Designing a minibinder for a blue copper protein

The target is a blue (type 1) copper domain-containing protein from Candidatus Nitrosotenuis sp.

Target sequence: MASDKVTVEMAKGAASNTSCADKCYIPNDVQVKVGGTVTWKNADTAAHTVTSGKDATSDGLFDSGMVMVGKTFSYKFDKAGTYDYYCMVHPWMTGKVTAS

Starting binder: SADAHQEFFRFLEREKGPEAAEAMMKLVRLAARGGDPEQVEDPEFRRRFPDLWEDPEFRRRFRAFVEYMREQRRRYLQ

Co-folded model of the target and the binder:
Amino acid sequence: MASDKVTVEMAKGAASNTSCADKCYIPNDVQVKVGGTVTWKNADTAAHTVTSGKDATSDGLFDSGMVMVGKTFSYKFDKAGTYDYYCMVHPWMTGKVTAS
Amino acid sequence: SADAHQEFFRFLEREKGPEAAEAMMKLVRLAARGGDPEQVEDPEFRRRFPDLWEDPEFRRRFRAFVEYMREQRRRYLQ
């Protein structure tokens, strides 16, 4: 179930599709072990962020800054919990990480 | 355009370092609330990167990015 490493894709077309729902970040809802790492890879044609928070409001836990096309951002989740995140520029893009 | 904004961030990081790109993201967050993007107040940015804010090209590209971001956010909230 939970992995030490998980890769999430920022999907091609996500910046131009406000209705991508659970297909903007794929997989949308991931589980990682405490101490595990999630890596986001930008497969879209626009830059995106991985900004912790909900309802387009940052909670200050993590923020990738701009992840350029073809680039990655990795974050190690050292504490158990549920972490919502979104793209600060394209806030319809949301996802979730559960560390357990 | 998305390409132009990526080039702006890439240029900033390359020419002024990753700390400048990070500091610009702070400015973007402050400006996201509304108002004139060029009126955003961040004394630390002005102190750390005084030449950058005096550059009209930087200000034009910063304004353009903030307006792009505000437009994207309006689409979500409507």

All structures and binding effects here are predicted from modelled interfaces, not measured.

Problem: Do Q72->E and R75->N, in the binder's fourth helix, improve affinity for the target?

Solution: No, predicted affinity drops. Q72 lies against target V89, H90 and W92; glutamate hydrogen-bonds to H90 but leaves W92, while binder Y68 loses its own bond to H90. N75 keeps only a faint touch on target T18. Either change could be responsible.

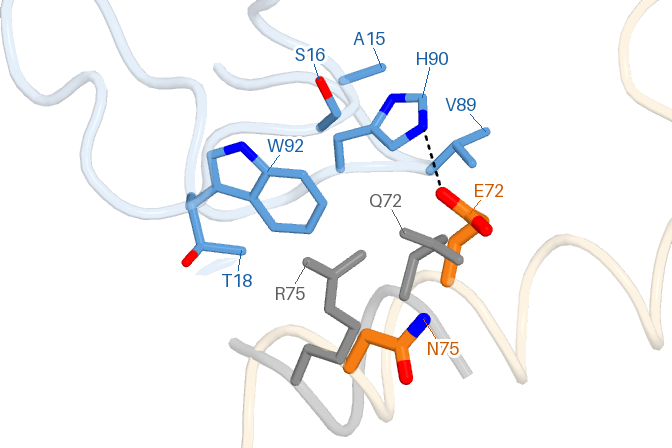
Q72->E and R75->N near target T18, V89, H90 and W92, with old side chains gray, new ones orange and target residues blue. These views use one predicted model apiece and draw its polar contacts as dashes; the discussion ignores those that don't recur across predictions.

Problem: With F9->A in helix 1 and R29->K in helix 2, does the binder hold on as well as before?

Solution: No, it is predicted to hold less well. Alanine still meets target M66 and M68, and lysine keeps the salt bridge to target D63. A smaller side chain may cover the methionines poorly, but neither change is tested alone.

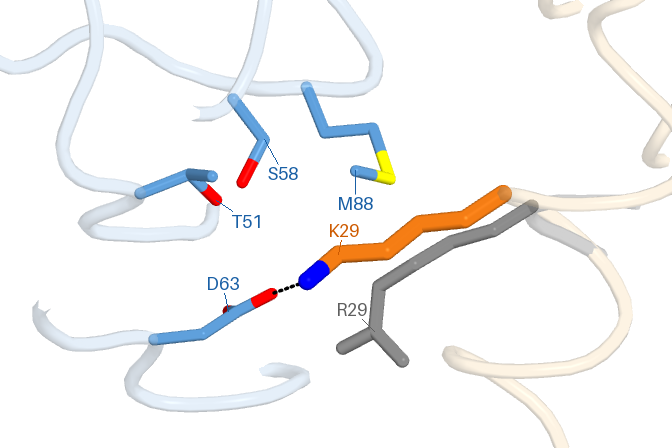
R29->K beside target D63 and M88.

Problem: Would swapping the parent, the best design so far, for a candidate with Q6->L and R29->A be an improvement?

Solution: No, it is a large predicted setback, with no reliable bound arrangement. In the parent, Q6 hydrogen-bonds to the backbone of target V69 and R29 pairs with target D63. Neither replacement side chain can make such polar links, which may explain the loss.

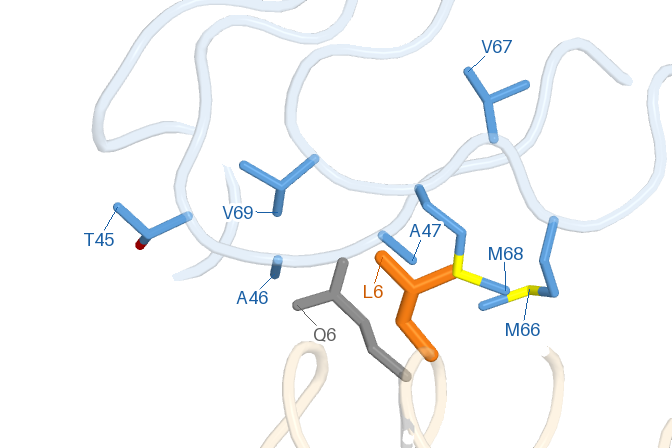
Q6->L, overlaid on the parent's pose, near target A47, M68 and V69.

Problem: With A21->Y in helix 2, would the binder lose grip?

Solution: No, its modelled grip tightens, and this candidate becomes the parent. Alanine makes no lasting contact, whereas tyrosine reaches the backbone of target M66 with a hydrogen bond. The longer side chain may help, though that bond need not be the reason.

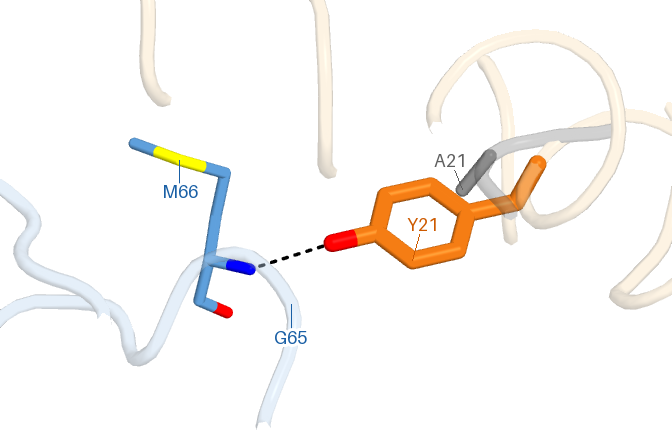
A21->Y beside target G65 and M66.

Problem: If Y21->R and, in helix 3, F45->L go in, is the complex more or less stable?

Solution: More stable, by prediction, and both changes are carried forward. Arginine only grazes target M66 and M68, and position 45 has no steady contact before or after. Binder H5 gains contacts with target A47 and V89 while others disappear, so the cause is unclear.

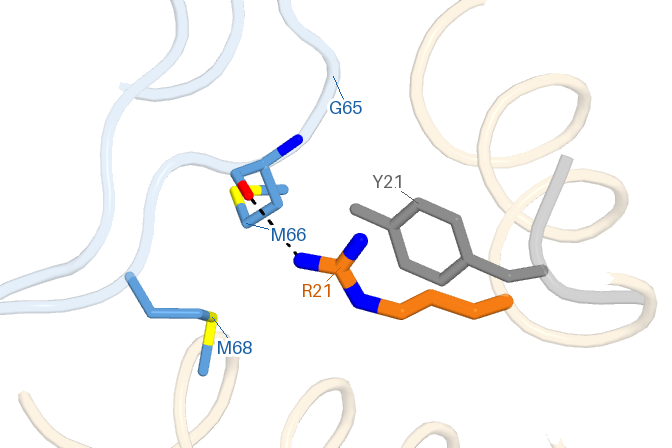
Y21->R near target M66 and M68.

Problem: Does A32->F, in helix 2, improve complementarity?

Solution: No, predicted binding worsens greatly. Alanine sits against target M88, while the much larger phenylalanine hardly meets it. There is probably too little room for a ring.

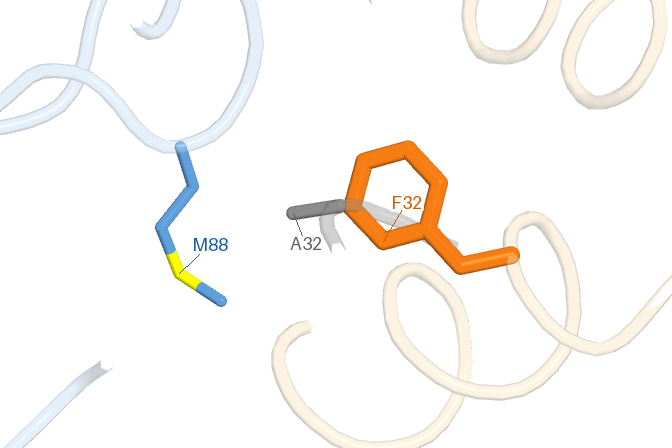
A32->F beside target M88, with the parent overlaid on the new pose.

Problem: Can you tell whether Q72->R improves affinity?

Solution: Computed affinity drops. Of glutamine's partners on the target, V89, H90 and W92, arginine keeps only W92. The long, charged side chain seems a poorer fit to this patch.

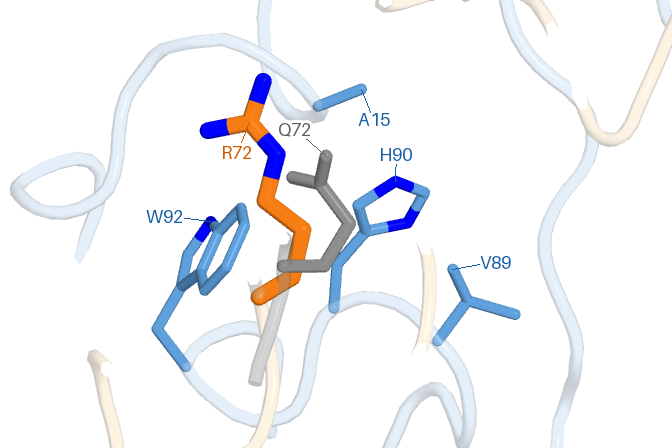
Q72->R near target V89, H90 and W92.

Problem: Does the R75->K candidate hold on as well as the parent?

Solution: No, its predicted hold is weaker. In this parent, R75 hydrogen-bonds to the backbone of target A15 and S16 and rests on T18 and W92. Lysine keeps only T18. The charge is the same, so arginine's broad group of hydrogen-bond donors probably matters.

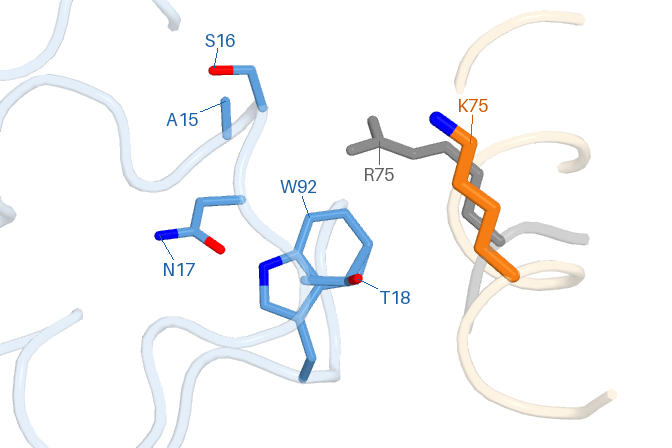
R75->K near target A15, S16, T18 and W92.

Problem: Would taking Q72->Y improve on the parent?

Solution: No, the predicted setback is large, and the model finds no convincing placement. A rigid aromatic ring may not fit where glutamine nestles against target V89, H90 and W92.

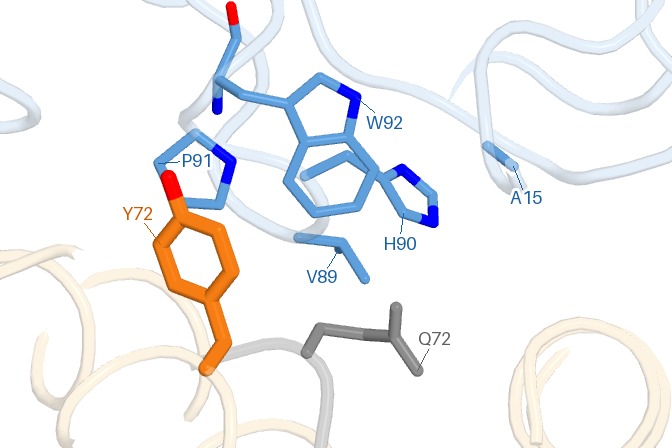
Q72->Y near target V89, H90 and W92.

Problem: Would R21->E loosen the binder's grip?

Solution: No, the modelled grip stays about the same, and the parent is kept. Arginine's light touch on target M66 and M68 disappears. Since reversing the charge matters so little, position 21 seems not to be an anchor.

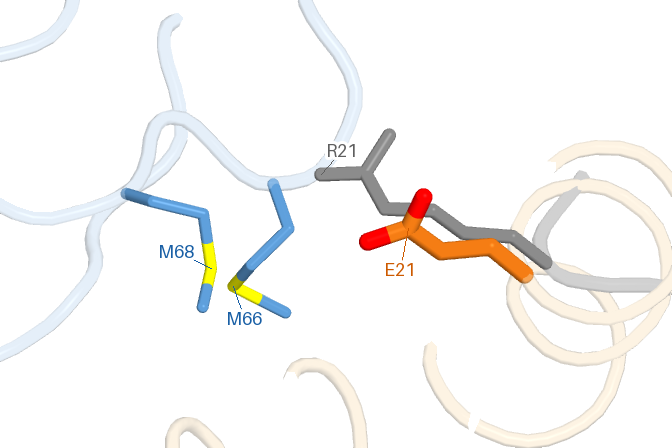
R21->E near target M66 and M68.

Problem: With R21->Y and, in helix 4, Y68->Q, is the complex more or less stable?

Solution: Far less stable, the prediction says. Y21 regains its backbone bond to target M66, but Q68 gives up tyrosine's packing on target V89 and hydrogen bond to H90. Binder H5 and Q6 also lose bonds to target A47. Y21 was acceptable earlier, which casts suspicion on Q68 without isolating it.

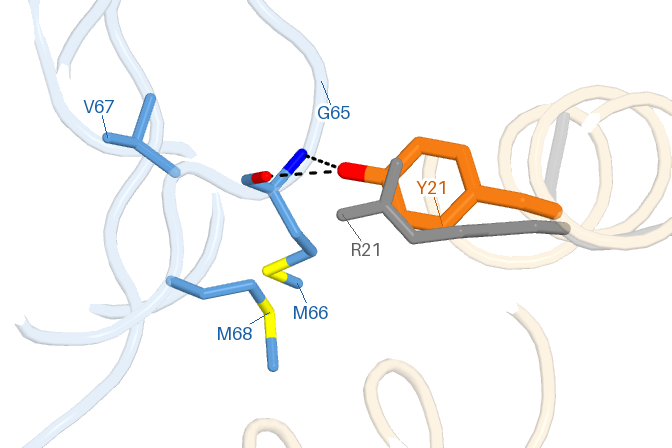
R21->Y beside target G65 and M66.

Problem: Does M69->K, in helix 4, make the surfaces more complementary?

Solution: No, computed binding is far worse, with no dependable pose. Binder M69 presses against target V89. Lysine is similar in length, but burying its charge against a hydrophobic side chain is probably costly.

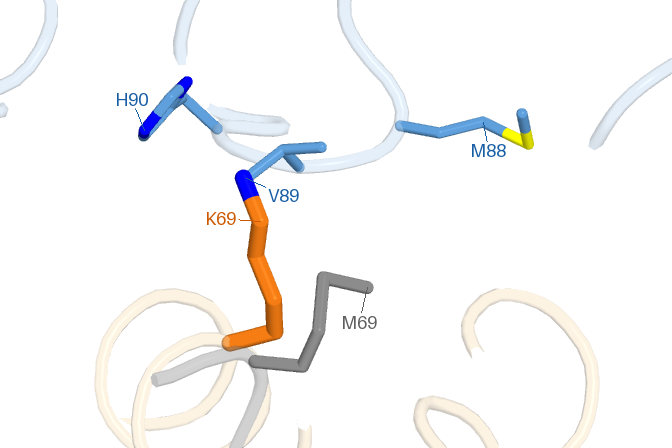
M69->K, overlaid on the parent's pose, near target M88, V89 and H90.

Problem: Does Y76->N, in helix 4, raise affinity?

Solution: No, predicted affinity falls sharply. Tyrosine covers target A56, P91 and W92. Asparagine keeps P91 and hydrogen-bonds to the W92 backbone, which apparently cannot replace the ring's broad packing.

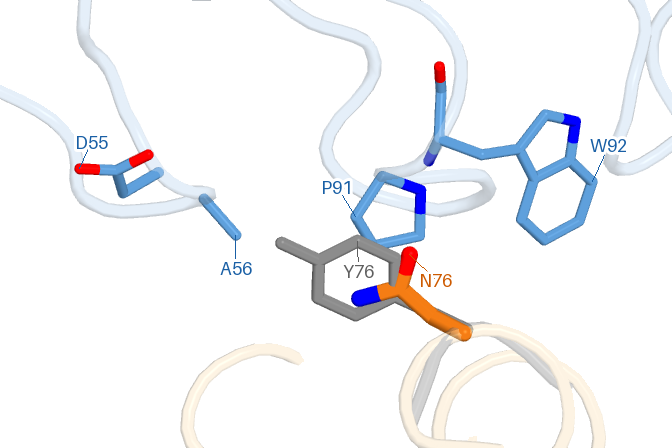
Y76->N near target A56, P91 and W92.

Problem: Does the binder hold on as well with Y76->L?

Solution: No, it is expected to hold less well, though the loss is smaller than with asparagine. Leucine meets target P91 and W92 but misses A56. Hydrophobic surface seems to help, and a ring's reach to help more.

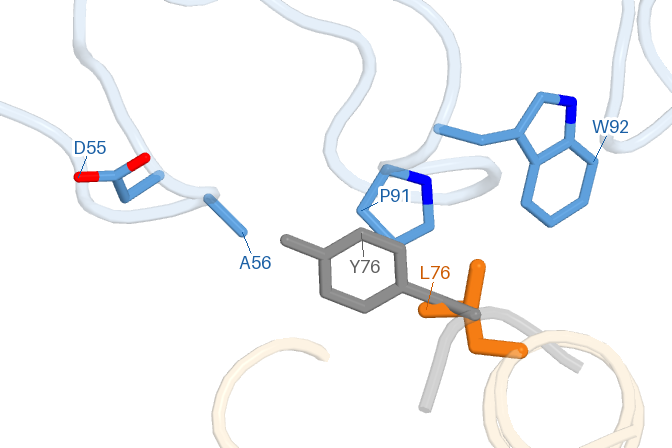
Y76->L near target A56, P91 and W92.

Problem: Would a candidate with R10->K, in helix 1, and A32->I be a step forward?

Solution: No, it is a major predicted setback. Position 10 still just brushes target M68, and isoleucine still meets target M88, so these contacts explain little. Crowding at 32 would agree with the phenylalanine result, but the changes are not separated.

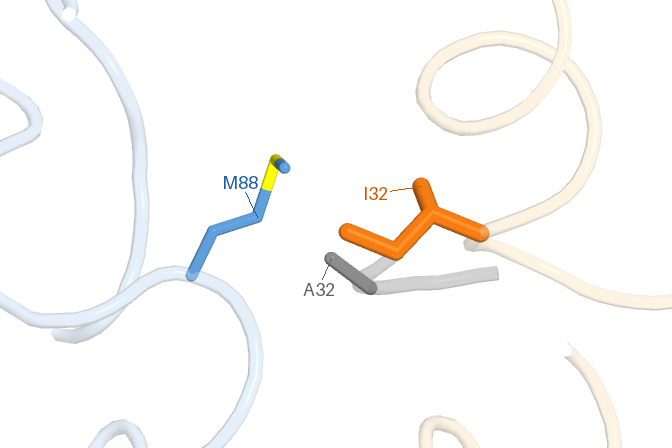
A32->I beside target M88.

Problem: With Y68->R and Q72->V, would the binder lose grip?

Solution: Yes, its modelled grip loosens greatly. R68 merely skims target A15, and V72 touches only target W92. Both positions thus let go of target V89 and H90, a plausible shared cause.

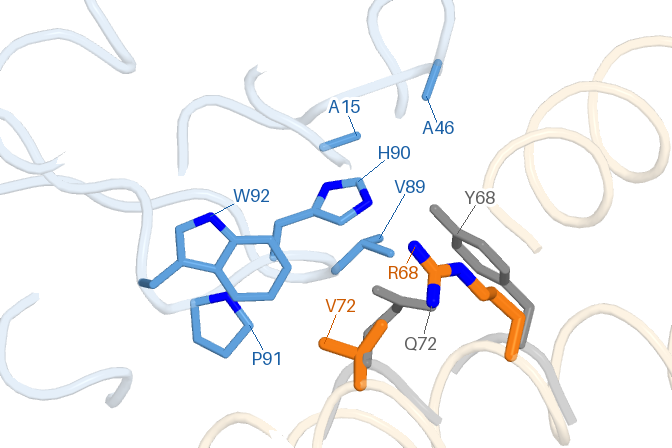
Y68->R and Q72->V near target A15, V89, H90 and W92.

Problem: Do M69->V and Y76->E make the complex more or less stable?

Solution: Much less stable in the prediction, which yields no trustworthy pose. Valine shortens the side chain facing target V89, and glutamate puts a charge where a ring covered target P91 and W92. Either could disrupt the hydrophobic packing.

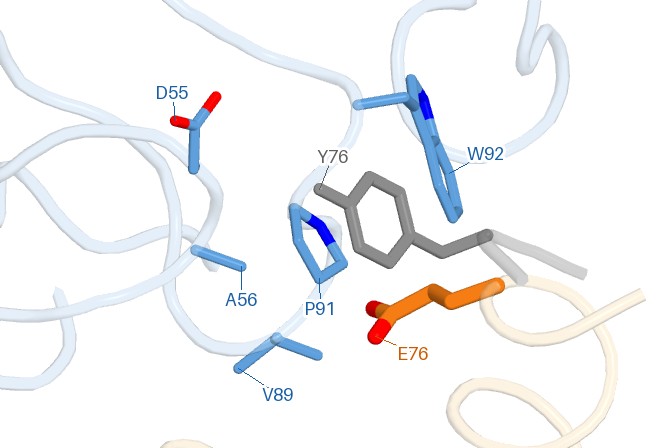
Y76->E, overlaid on the parent's pose, near target D55, A56, P91 and W92.

Problem: Do R10->H and Y76->F improve complementarity?

Solution: No, predicted binding is essentially unchanged, so the parent stays. Histidine settles against target M68, and phenylalanine keeps tyrosine's contacts with target A56, P91 and W92. The hydroxyl looks dispensable, unless the two changes offset each other.

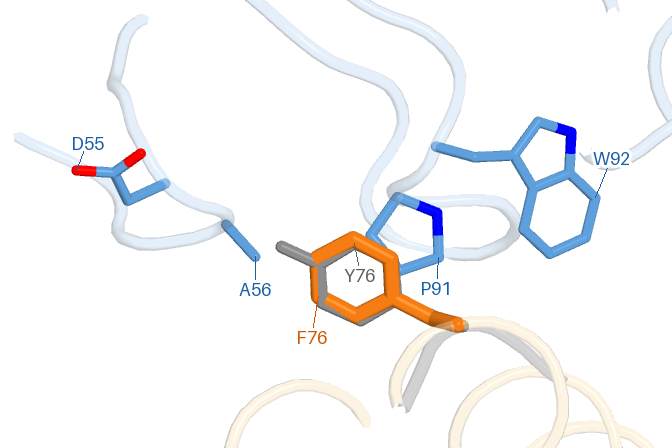
Y76->F near target A56, P91 and W92.

Problem: Can you tell whether H5->T, in helix 1, and Y68->H improve affinity?

Solution: Predicted affinity improves, and this candidate becomes the parent. Threonine keeps target A47 and M66 but drops A46 and V89. Binder D3 gains a bond to the A47 backbone as positions 5 and 6 lose theirs. H68 only lightly touches target V89 and H90, so tyrosine's bond to H90 is evidently not essential. These contacts do not explain the gain, and neither change can take sole credit.

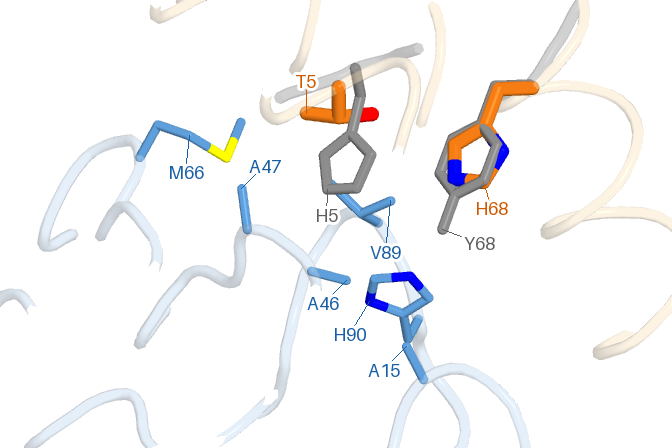
H5->T and Y68->H near target A47, M66, V89 and H90.

That candidate is the best overall. It differs from the start by H5->T, A21->R, F45->L and Y68->H, and is predicted to bind far better, with a confidently modelled interface.

Final binder: SADATQEFFRFLEREKGPEAREAMMKLVRLAARGGDPEQVEDPELRRRFPDLWEDPEFRRRFRAFVEHMREQRRRYLQ

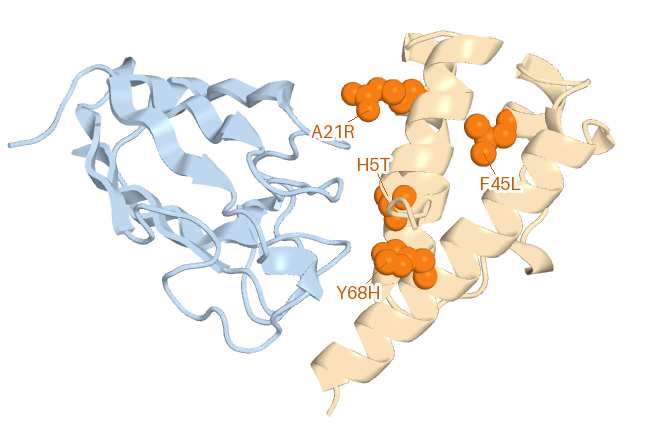
The final complex, with the target pale blue, the binder pale orange and side chains that differ from the start as orange spheres.

The predictions favor a binder whose fourth helix covers the target's loop from V89 to W92. They prefer hydrophobic methionine at binder position 69 against target V89, glutamine at 72 across V89, H90 and W92, and an aromatic ring at 76 over A56, P91 and W92. Arginine at 75 supplies hydrogen bonds to the target's A15 and S16 backbone. At 68, histidine or tyrosine appears in the better designs, though this position is never changed alone.

In the first two helices, the predictions favor small alanine at 32 against target M88. Evidence from paired changes also supports keeping binder Q6 for the backbone of target V69, F9 for target M66 and M68, and R29 for target D63. Position 21 accepts either charge. The things to avoid are bulk at 32, lysine at 69 or 75, arginine or tyrosine at 72, and loss of the ring at 76.